Antibody replacements against a helix-turn-helix DNA binding domain protein

Target: MSEPRPIYEIAGDVKDNWSNVSPYAEPYLKAMLTLNSITNYYGQDSAKSIISYFLANAQGWRGPHARRIKAELKELIKNG

Starting heavy and light chains, each numbered sequentially: VH: QVQLQQSRAELARPGASVKMSCKASGYTSPLPIDQWVKQRPGQALEWIGYISAEFGYSKNNQKFKDKATLTADKSSSTAYMQLSSLTSDDSAVYYCARVQMMGEYWGQGTTLTVSS VL: DIVLTQSPAILSVTPGDSVSLSCRASQSIYNDLHWYQQRSHESPRLLITYATKLASGIPSRFSGNGSGTDFTLNINSVETEDFGMYFCQQVFSSPLTFGGGTKLEIK

Modelled complex:
């Protein structure tokens, strides 16, 4: 079984496939670029909380890449 | 429930500076983004920018780059906006709003009057 | 900057009427549009997020539709508490501009 890819790789994938990242999502995406696994913290905030806020602020991001990456992030926080 | 309490109305002279506050009464983690909005009498809302106390940075509308400075104190859940080099065009109501996962909460507004 | 044009500027109606308010963007913003209500002497209140999603606590007589550049806020059977200003805001790109507003007033 392969392990989940690092959060910062997923965040890079978001940047590559979301041509105009929402200003509301941008702070959480930047924090995700510093995170490795779901057990990580950014300061005192869990990776799970940061990803949850990113997803809440990414509702305007649509399309096949958005669906794929959001599904991956949702699975990651479900198991965290 | 989160409530945003903004500081009292301000009366200032041209050329002065004022610093407004916006304090949240609820706790969340991570702290949500706090945004600032200007509304002159009878006019539309104008976006000034936001501050992320949680992540230690802000983003300003270029129009307000040299006018408004956004800061925050994470431990007190308080956002601040300082307006500098005041002119009569700065007379307005200023709102803060907290962007939450499930919605937005708005402060009551702070009225700034700049007169000679 | 993305310009949002709201129409009509003023809409005079009788309670019980159903109305539609328009917001048009100067470029595609996909569905990145929020609607706000502002009653006299009050702060803005969020009504609709992402063009169609009803905000928590907002009555179901409010609804939104549209995508791209053309957006509509609908109010079925206007109630007396609904009179006031209505603004759209794009959340697609900085700066997060607002429309000029539509005043909903009693006829």
């Amino acid at each position: 079984m392969s392990e989940p890819r690092p959060i910062y790789e997923i965040a890079g994938d978001v940047k590559d496939n979301w041509s105009n990242v929402s200003p509301y999502a941008e702070p959480y995406l930047k924090a995700m670029l510093t995170l490795n696994s779901i057990t990580n913290y950014y300061g005192q905030d869990s990776a799970k909380s940061i990803i949850s806020y990113f997803l809440a602020n990414a509702q305007g991001w649509r399309g096949p890449h958005a669906r794929r990456i959001k599904a991956e992030l949702k699975e990651l926080i479900k198991n965290g | 429930q989160v409530q945003l309490q903004q500081s009292r109305a301000e009366l200032a002279r041209p050329g002065a500076s004022v610093k407004m506050s916006c304090k949240a009464s609820g706790y969340t983690s991570p702290l949500p983004i706090d945004q600032w909005v200007k509304q002159r009498p009878g006019q539309a809302l104008e976006w000034i920018g936001y501050i992320s106390a949680e992540f230690g940075y802000s983003k300003n509308n270029q129009k307000f780059k040299d006018k408004a400075t956004l800061t925050a104190d994470k431990s007190s859940s308080t956002a601040y906006m300082q307006l500098s080099s005041l002119t009569s065009d700065d007379s307005a109501v200023y709102y803060c709003a907290r962007v939450q996962m499930m919605g937005e909460y708005w402060g009551q507004g702070t009225t700034l009057t700049v007169s000679s | 900057d993305i310009v949002l044009t709201q129409s009509p500027a003023i809409l005079s109606v009788t309670p019980g009427d159903s109305v539609s308010l328009s917001c048009r963007a100067s470029q595609s913003i996909y569905n990145d549009l929020h609607w706000y209500q502002q009653r006299s002497h009050e702060s803005p209140r969020l009504l609709i997020t992402y063009a169609t999603k009803l905000a928590s606590g907002i009555p179901s007589r409010f609804s939104g539709n549209g995508s791209g550049t053309d957006f509509t806020l609908n109010i079925n059977s206007v109630e007396t508490e609904d009179f006031g200003m209505y603004f759209c805001q794009q959340v697609f790109s900085s700066p997060l501009t607002f429309g000029g507003g539509t005043k909903l007033e009693i006829k």

All structures here are computed, so every effect on binding is a prediction rather than a measurement.

1. After heavy p.Glu54Lys, how well is this binder predicted to bind? Result: Probably about as well as before, so Glu54 stays. Lysine turns a like-charge encounter with target Asp45 into a salt bridge. However, heavy Ser29 loses its hydrogen bond to Asp45 and heavy Phe55 loses some packing, perhaps cancelling the benefit.

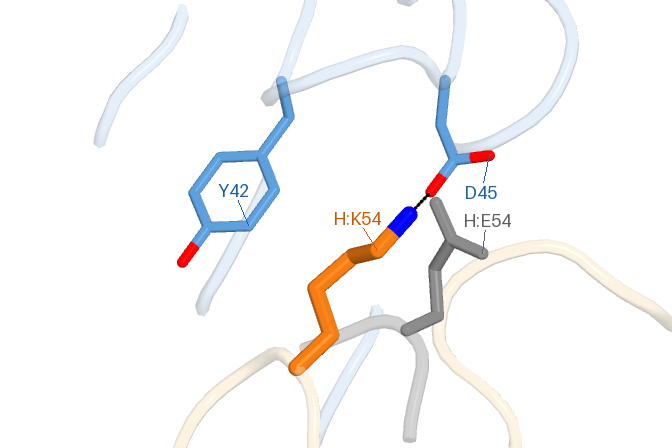
Heavy p.Glu54Lys near target Tyr42 and Asp45, with the old side chain gray, the new orange and target residues blue. These views use one predicted model apiece and draw its polar contacts as dashes; a bond that most other predictions lack is treated as absent in the text.

2. Is light p.Lys53Gln affinity-enhancing, affinity-reducing or affinity-neutral in the model? Result: Affinity-enhancing, as predicted, and it is carried forward. Both side chains in this CDR-L2 position hydrogen-bond to target Gln59, so the local contact does not explain the gain. Elsewhere, heavy Glu54 leaves target Asp45 and hydrogen-bonds to target Tyr42, which may help.

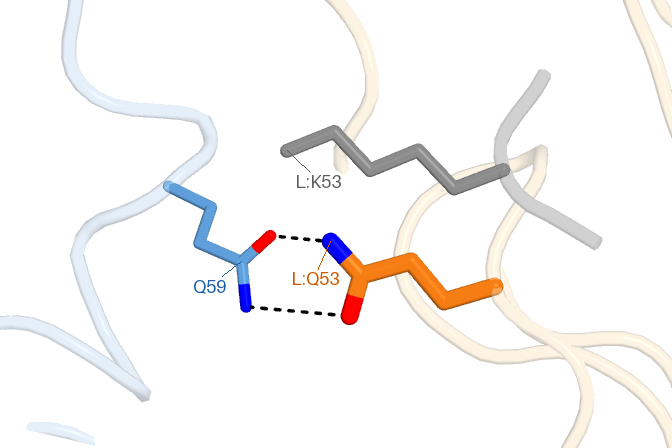
Light p.Lys53Gln beside target Gln59.

3. What consequence does heavy p.Glu54Phe have for binding? Result: Predicted binding becomes much weaker, and Glu54 stays. Phenylalanine cannot make glutamate's hydrogen bond to target Tyr42, and the mutant cannot be placed reliably on the target. Since lysine was tolerated, this CDR-H2 position seems to prefer a flexible polar side chain.

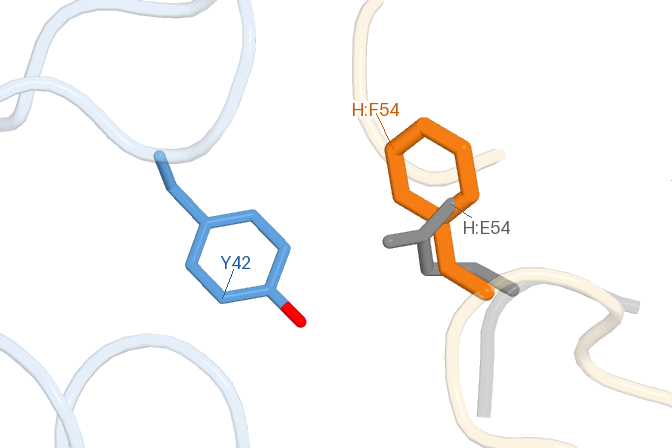
Heavy p.Glu54Phe beside target Tyr42.

4. Does heavy p.Val99Leu with light p.Asp32Glu, p.Val91Glu and p.Leu96Thr enhance binding? Result: No, predicted binding drops sharply, and the mutant is dropped. Both valines and the leucine packed against target Tyr24, while light Asp32 grazed target Gly60. No dependable complex emerges. Putting charge and polarity into the nonpolar pocket around Tyr24 is a plausible cause, though no replacement is isolated.

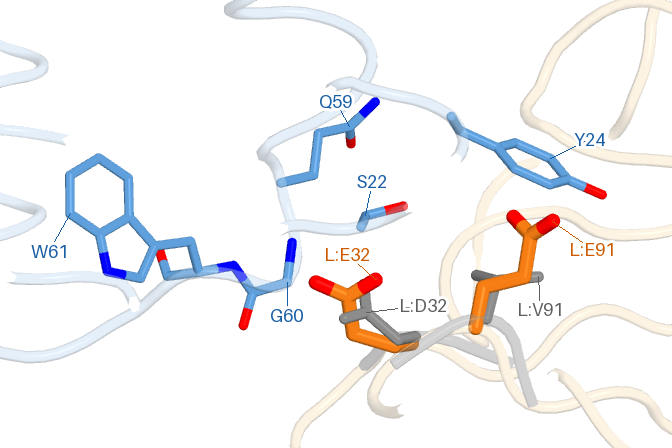
Light p.Asp32Glu and p.Val91Glu, overlaid on the earlier pose, with target Ser22, Tyr24, Gln59, Gly60 and Trp61.

5. Is heavy p.Ser29Lys, p.Leu31Tyr and p.Tyr50Ile with light p.Tyr50Leu a gain or a loss? Result: Seemingly a large loss in predicted binding, so none is kept. Heavy Ser29 lay against target Tyr53, and heavy Leu31 against target Pro27, Tyr28, Tyr42 and Ile50. The heavy and light tyrosines hydrogen-bonded to target Glu26 and the Asn57 backbone, respectively, which aliphatic side chains cannot do. The mutant's placement is too uncertain to assign blame.

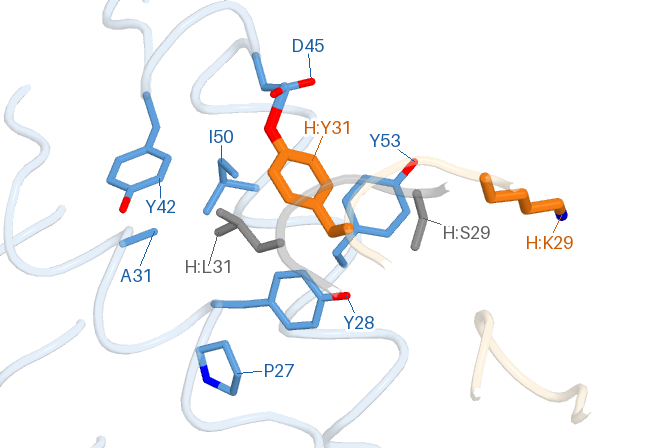
Heavy p.Leu31Tyr and p.Ser29Lys with target Pro27, Tyr28, Ala31, Tyr42, Asp45, Ile50 and Tyr53.

6. Does heavy p.Val99Gly with light p.Asp32Ser retain, exceed or fall short of the binding of the best design so far? Result: It is predicted to fall far short and is discarded. Glycine removes a side chain that packed on target Tyr24, and serine removes a charge near target Gly60. Either could matter, and no trustworthy pose is available to separate them.

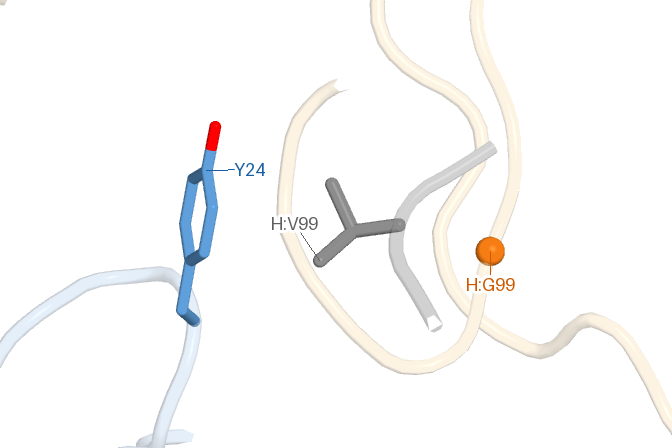
Heavy p.Val99Gly, overlaid on the earlier pose, beside target Tyr24.

7. After heavy p.Ser52Leu, how well is this binder expected to bind? Result: Probably much better than before, making it the best design so far. Serine made no consistent contact, whereas leucine reaches from CDR-H2 to Glu26, Pro27 and Lys30 on a target helix. Covering the proline ring and the neighbouring side-chain carbons likely outweighs the losses elsewhere, including light Gln53's hydrogen bond.

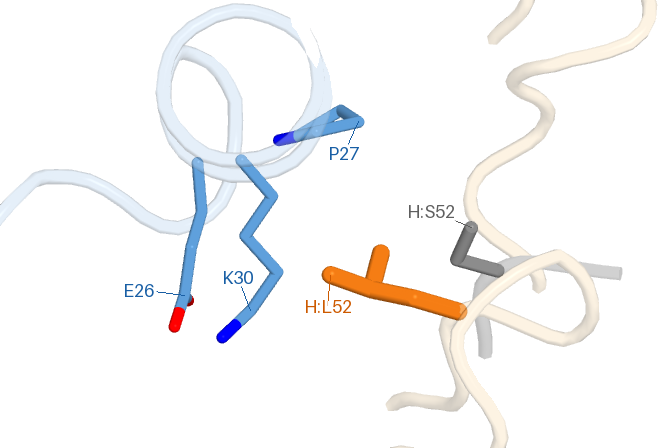
Heavy p.Ser52Leu with target Glu26, Pro27 and Lys30.

8. How should light p.Asn31Ile be categorised? Result: Strongly affinity-reducing in the prediction, so Asn31 stays. Asparagine hydrogen-bonded to target Gln59, whereas isoleucine only rests against it. Although light Gln53 regains its own bond to Gln59, this polar target loop appears to suit a hydrophobic neighbour poorly.

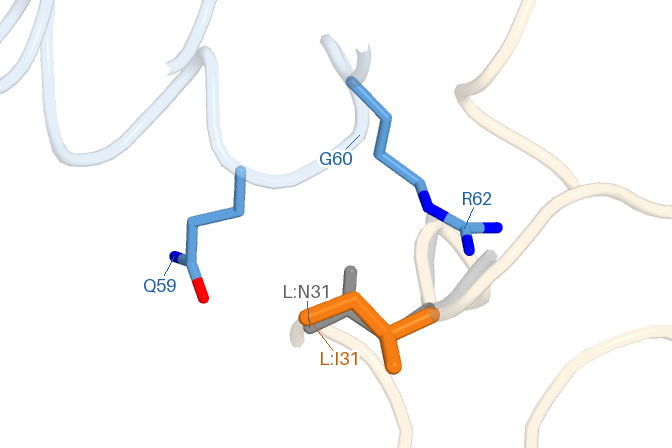
Light p.Asn31Ile with target Gln59, Gly60 and Arg62.

9. What do heavy p.Met101Gly and light p.Tyr30Ser together do to binding? Result: Predicted binding becomes stronger, and both are carried forward. Heavy position 101 trades packing on target Tyr53 for a backbone hydrogen bond to target Tyr28. Light Tyr30 only packed on target Gly60 and Arg62, whereas serine hydrogen-bonds to the Gly60 backbone and to Arg62. Smaller residues may allow closer polar contacts, but the credit cannot be divided.

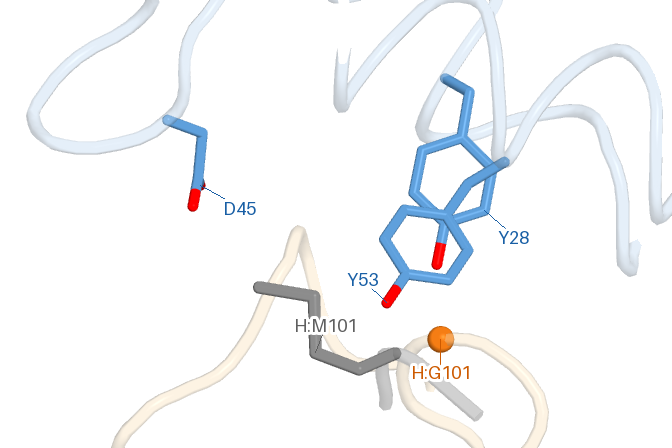
Heavy p.Met101Gly with target Tyr28, Asp45 and Tyr53.

10. Does heavy p.Pro30Asn with p.Leu31Tyr enhance binding? Result: No, it greatly reduces predicted binding and is discarded. Both new CDR-H1 residues hydrogen-bond to target Asp45, and the tyrosine also bonds to target Tyr28 and Tyr42. Yet proline's packing on target Tyr53 and leucine's on target Pro27 disappear, as does the bond from heavy Tyr50 to target Glu26. The added bonds may come at the cost of overall fit.

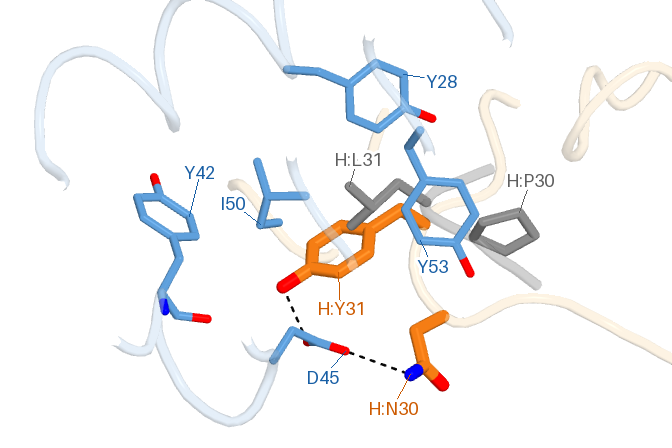
Heavy p.Leu31Tyr and p.Pro30Asn, with the old binder overlaid on the new pose, near target Tyr28, Tyr42, Asp45, Ile50 and Tyr53.

11. Is light p.Ser93Thr a gain or a loss? Result: Seemingly neither, as predicted binding holds steady, and Ser93 stays. Serine hydrogen-bonded to target Asn20, while threonine only brushes Asn20 and Pro23. That CDR-L3 bond appears dispensable.

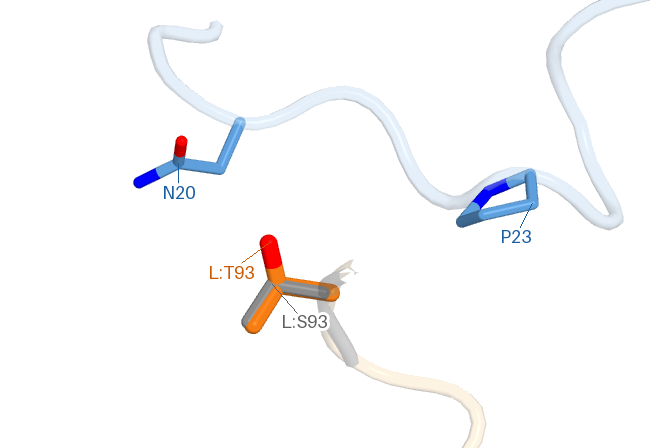
Light p.Ser93Thr near target Asn20 and Pro23.

12. Does light p.Phe92Ser retain, exceed or fall short of the binding of the best design so far? Result: It is predicted to retain it, and Phe92 stays. Both residues merely skim the target around Asn20 and Ser22, so the ring probably contributes little.

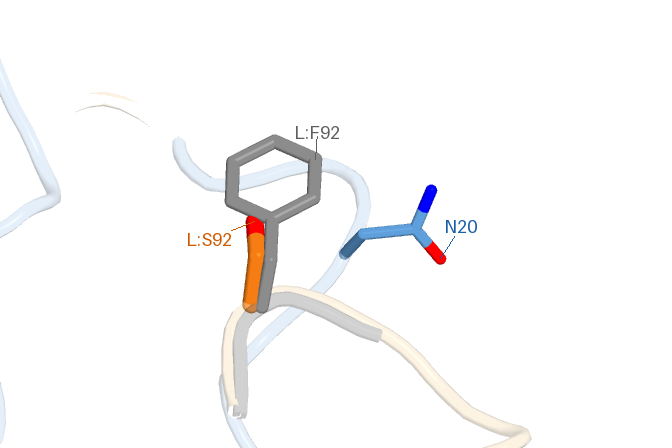
Light p.Phe92Ser near target Asn20.

13. After heavy p.Leu52Pro and p.Gly101Arg with light p.Ser30Asn and p.Gln53Asn, how well is this binder predicted to bind? Result: Probably far less well, so none is kept. Proline retains target Pro27 but loses Glu26 and Lys30. Arginine packs on target Tyr53 and Ala56 without glycine's bond to target Tyr28. Light Asn30 no longer hydrogen-bonds to target Arg62, though light Asn53 still bonds to target Gln59. Several losses may add up.

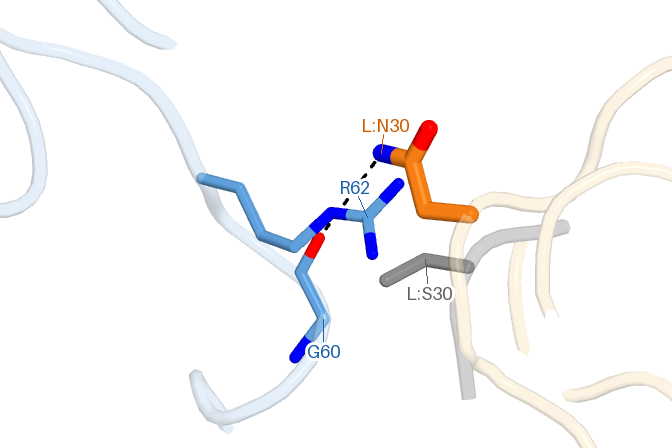
Light p.Ser30Asn with target Gly60 and Arg62.

14. How should heavy p.Gly101Met with light p.Asn31Ser be categorised? Result: Affinity-reducing in the prediction, and neither is kept. Methionine returns to target Tyr53, giving up the backbone bond to target Tyr28, and heavy Met102 loses target Ala56. Light position 31 switches its hydrogen bond from the target Gly60 backbone to Arg62. This fits a preference for glycine at heavy 101 without isolating it.

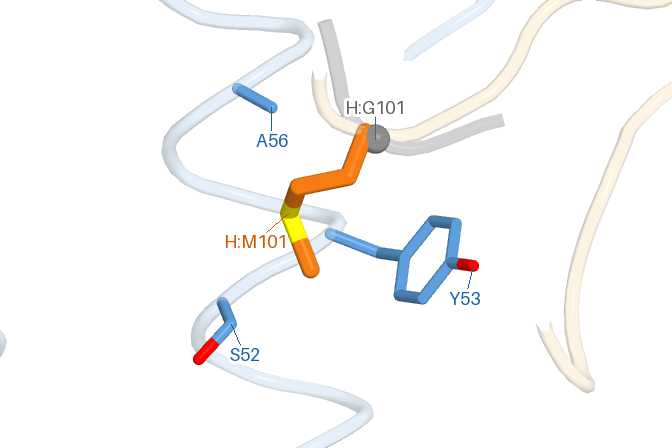
Heavy p.Gly101Met, with the old binder overlaid on the new pose, near target Ser52, Tyr53 and Ala56.

15. What consequence do heavy p.Phe55Asp and p.Val99Pro have? Result: Predicted binding becomes weaker, and both are discarded. Aspartate forms a salt bridge with target Lys30 but gives up the ring's packing on target Pro27, Ala31 and Tyr42. Proline hardly reaches target Tyr24, which valine packed against. The charge pairing seems insufficient to replace this nonpolar contact.

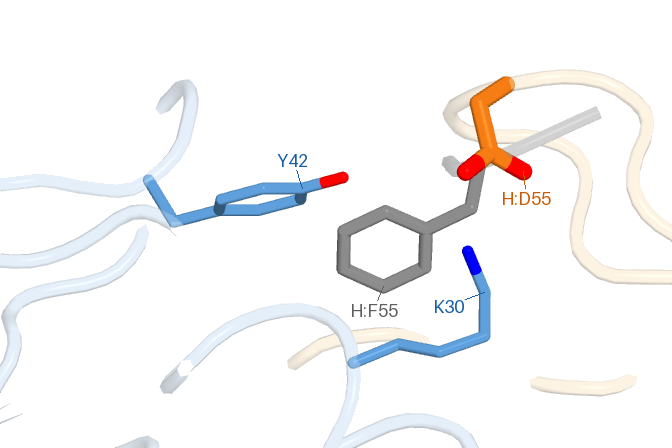
Heavy p.Phe55Asp, with the old binder overlaid on the new pose, near target Lys30 and Tyr42.

16. Does heavy p.Pro32Ala and p.Met102Leu with light p.Asn31Thr and p.Ser93Thr enhance binding? Result: Yes, it enhances predicted binding, and all are carried forward. Alanine newly grazes target Pro27, leucine keeps target Tyr53 but loses Ala56, and the threonines give up hydrogen bonds to target Gly60 and Asn20. These contacts hardly explain a gain. Heavy Leu31, however, adds a backbone bond to target Tyr28 and packing on target Ala31 and Asp45, so CDR-H1 may sit better.

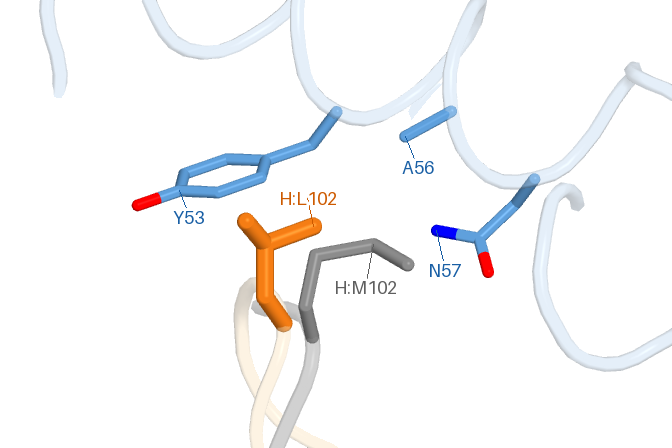
Heavy p.Met102Leu with target Tyr53, Ala56 and Asn57.

17. Is heavy p.Leu52Trp a gain or a loss? Result: Seemingly a loss in predicted binding, so Leu52 stays. Tryptophan keeps target Pro27 and Lys30 but loses Glu26. Heavy Ile33 also leaves target Pro23 and Tyr24, and heavy Leu31 loses its bond to target Tyr28, suggesting that the bulky ring displaces its neighbours.

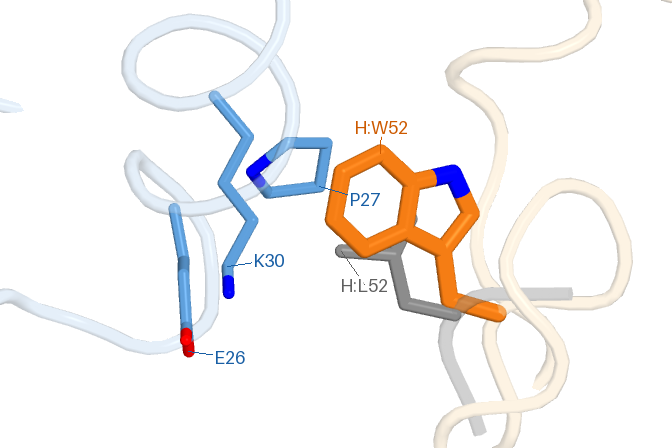
Heavy p.Leu52Trp with target Glu26, Pro27 and Lys30.

The best design overall is mutant 16, predicted to bind far better than the start, with a confidently modelled interface. It carries heavy p.Pro32Ala, p.Ser52Leu, p.Met101Gly and p.Met102Leu, and light p.Tyr30Ser, p.Asn31Thr, p.Lys53Gln and p.Ser93Thr.

Final sequences: VH: QVQLQQSRAELARPGASVKMSCKASGYTSPLAIDQWVKQRPGQALEWIGYILAEFGYSKNNQKFKDKATLTADKSSSTAYMQLSSLTSDDSAVYYCARVQGLGEYWGQGTTLTVSS VL: DIVLTQSPAILSVTPGDSVSLSCRASQSISTDLHWYQQRSHESPRLLITYATQLASGIPSRFSGNGSGTDFTLNINSVETEDFGMYFCQQVFTSPLTFGGGTKLEIK

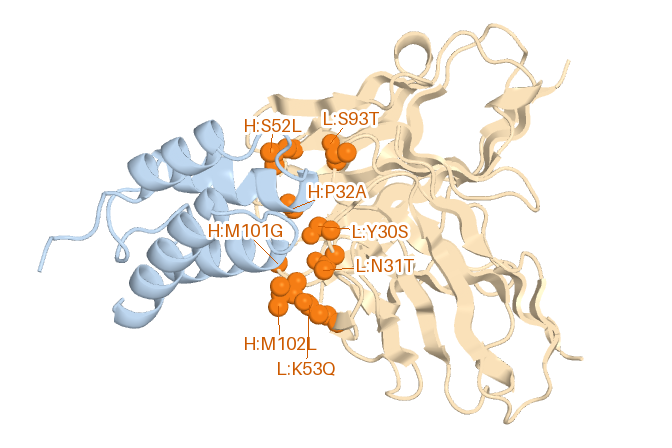
The final complex, with the target pale blue, the binder pale orange and side chains that differ from the start as orange spheres.

What does this target want from a binder? The predictions favor nonpolar cover for its helical face. Heavy Ile33 and Val99 and light Val91 and Leu96 surround target Tyr24, which also hydrogen-bonds to heavy Gln35 and Glu104. A medium-sized aliphatic residue at heavy 52 covers target Glu26, Pro27 and Lys30, while heavy Leu31 and Phe55 pack around target Ala31 and Tyr42.

Around this core, they favor polar partners: heavy Tyr50 for target Glu26, heavy Glu54 for target Tyr42, and light Ser30, Thr31, Tyr50 and Gln53 along target Asn57 to Arg62. Glycine at heavy 101 looks useful, though it was never tested alone, and light 92 and 93 appear tolerant.

The predictions argue against phenylalanine at heavy 54, isoleucine at light 31 and tryptophan at heavy 52. Combined replacements also caution against tyrosine at heavy 31, disturbing the pocket around target Tyr24, and trading broad packing for a salt bridge.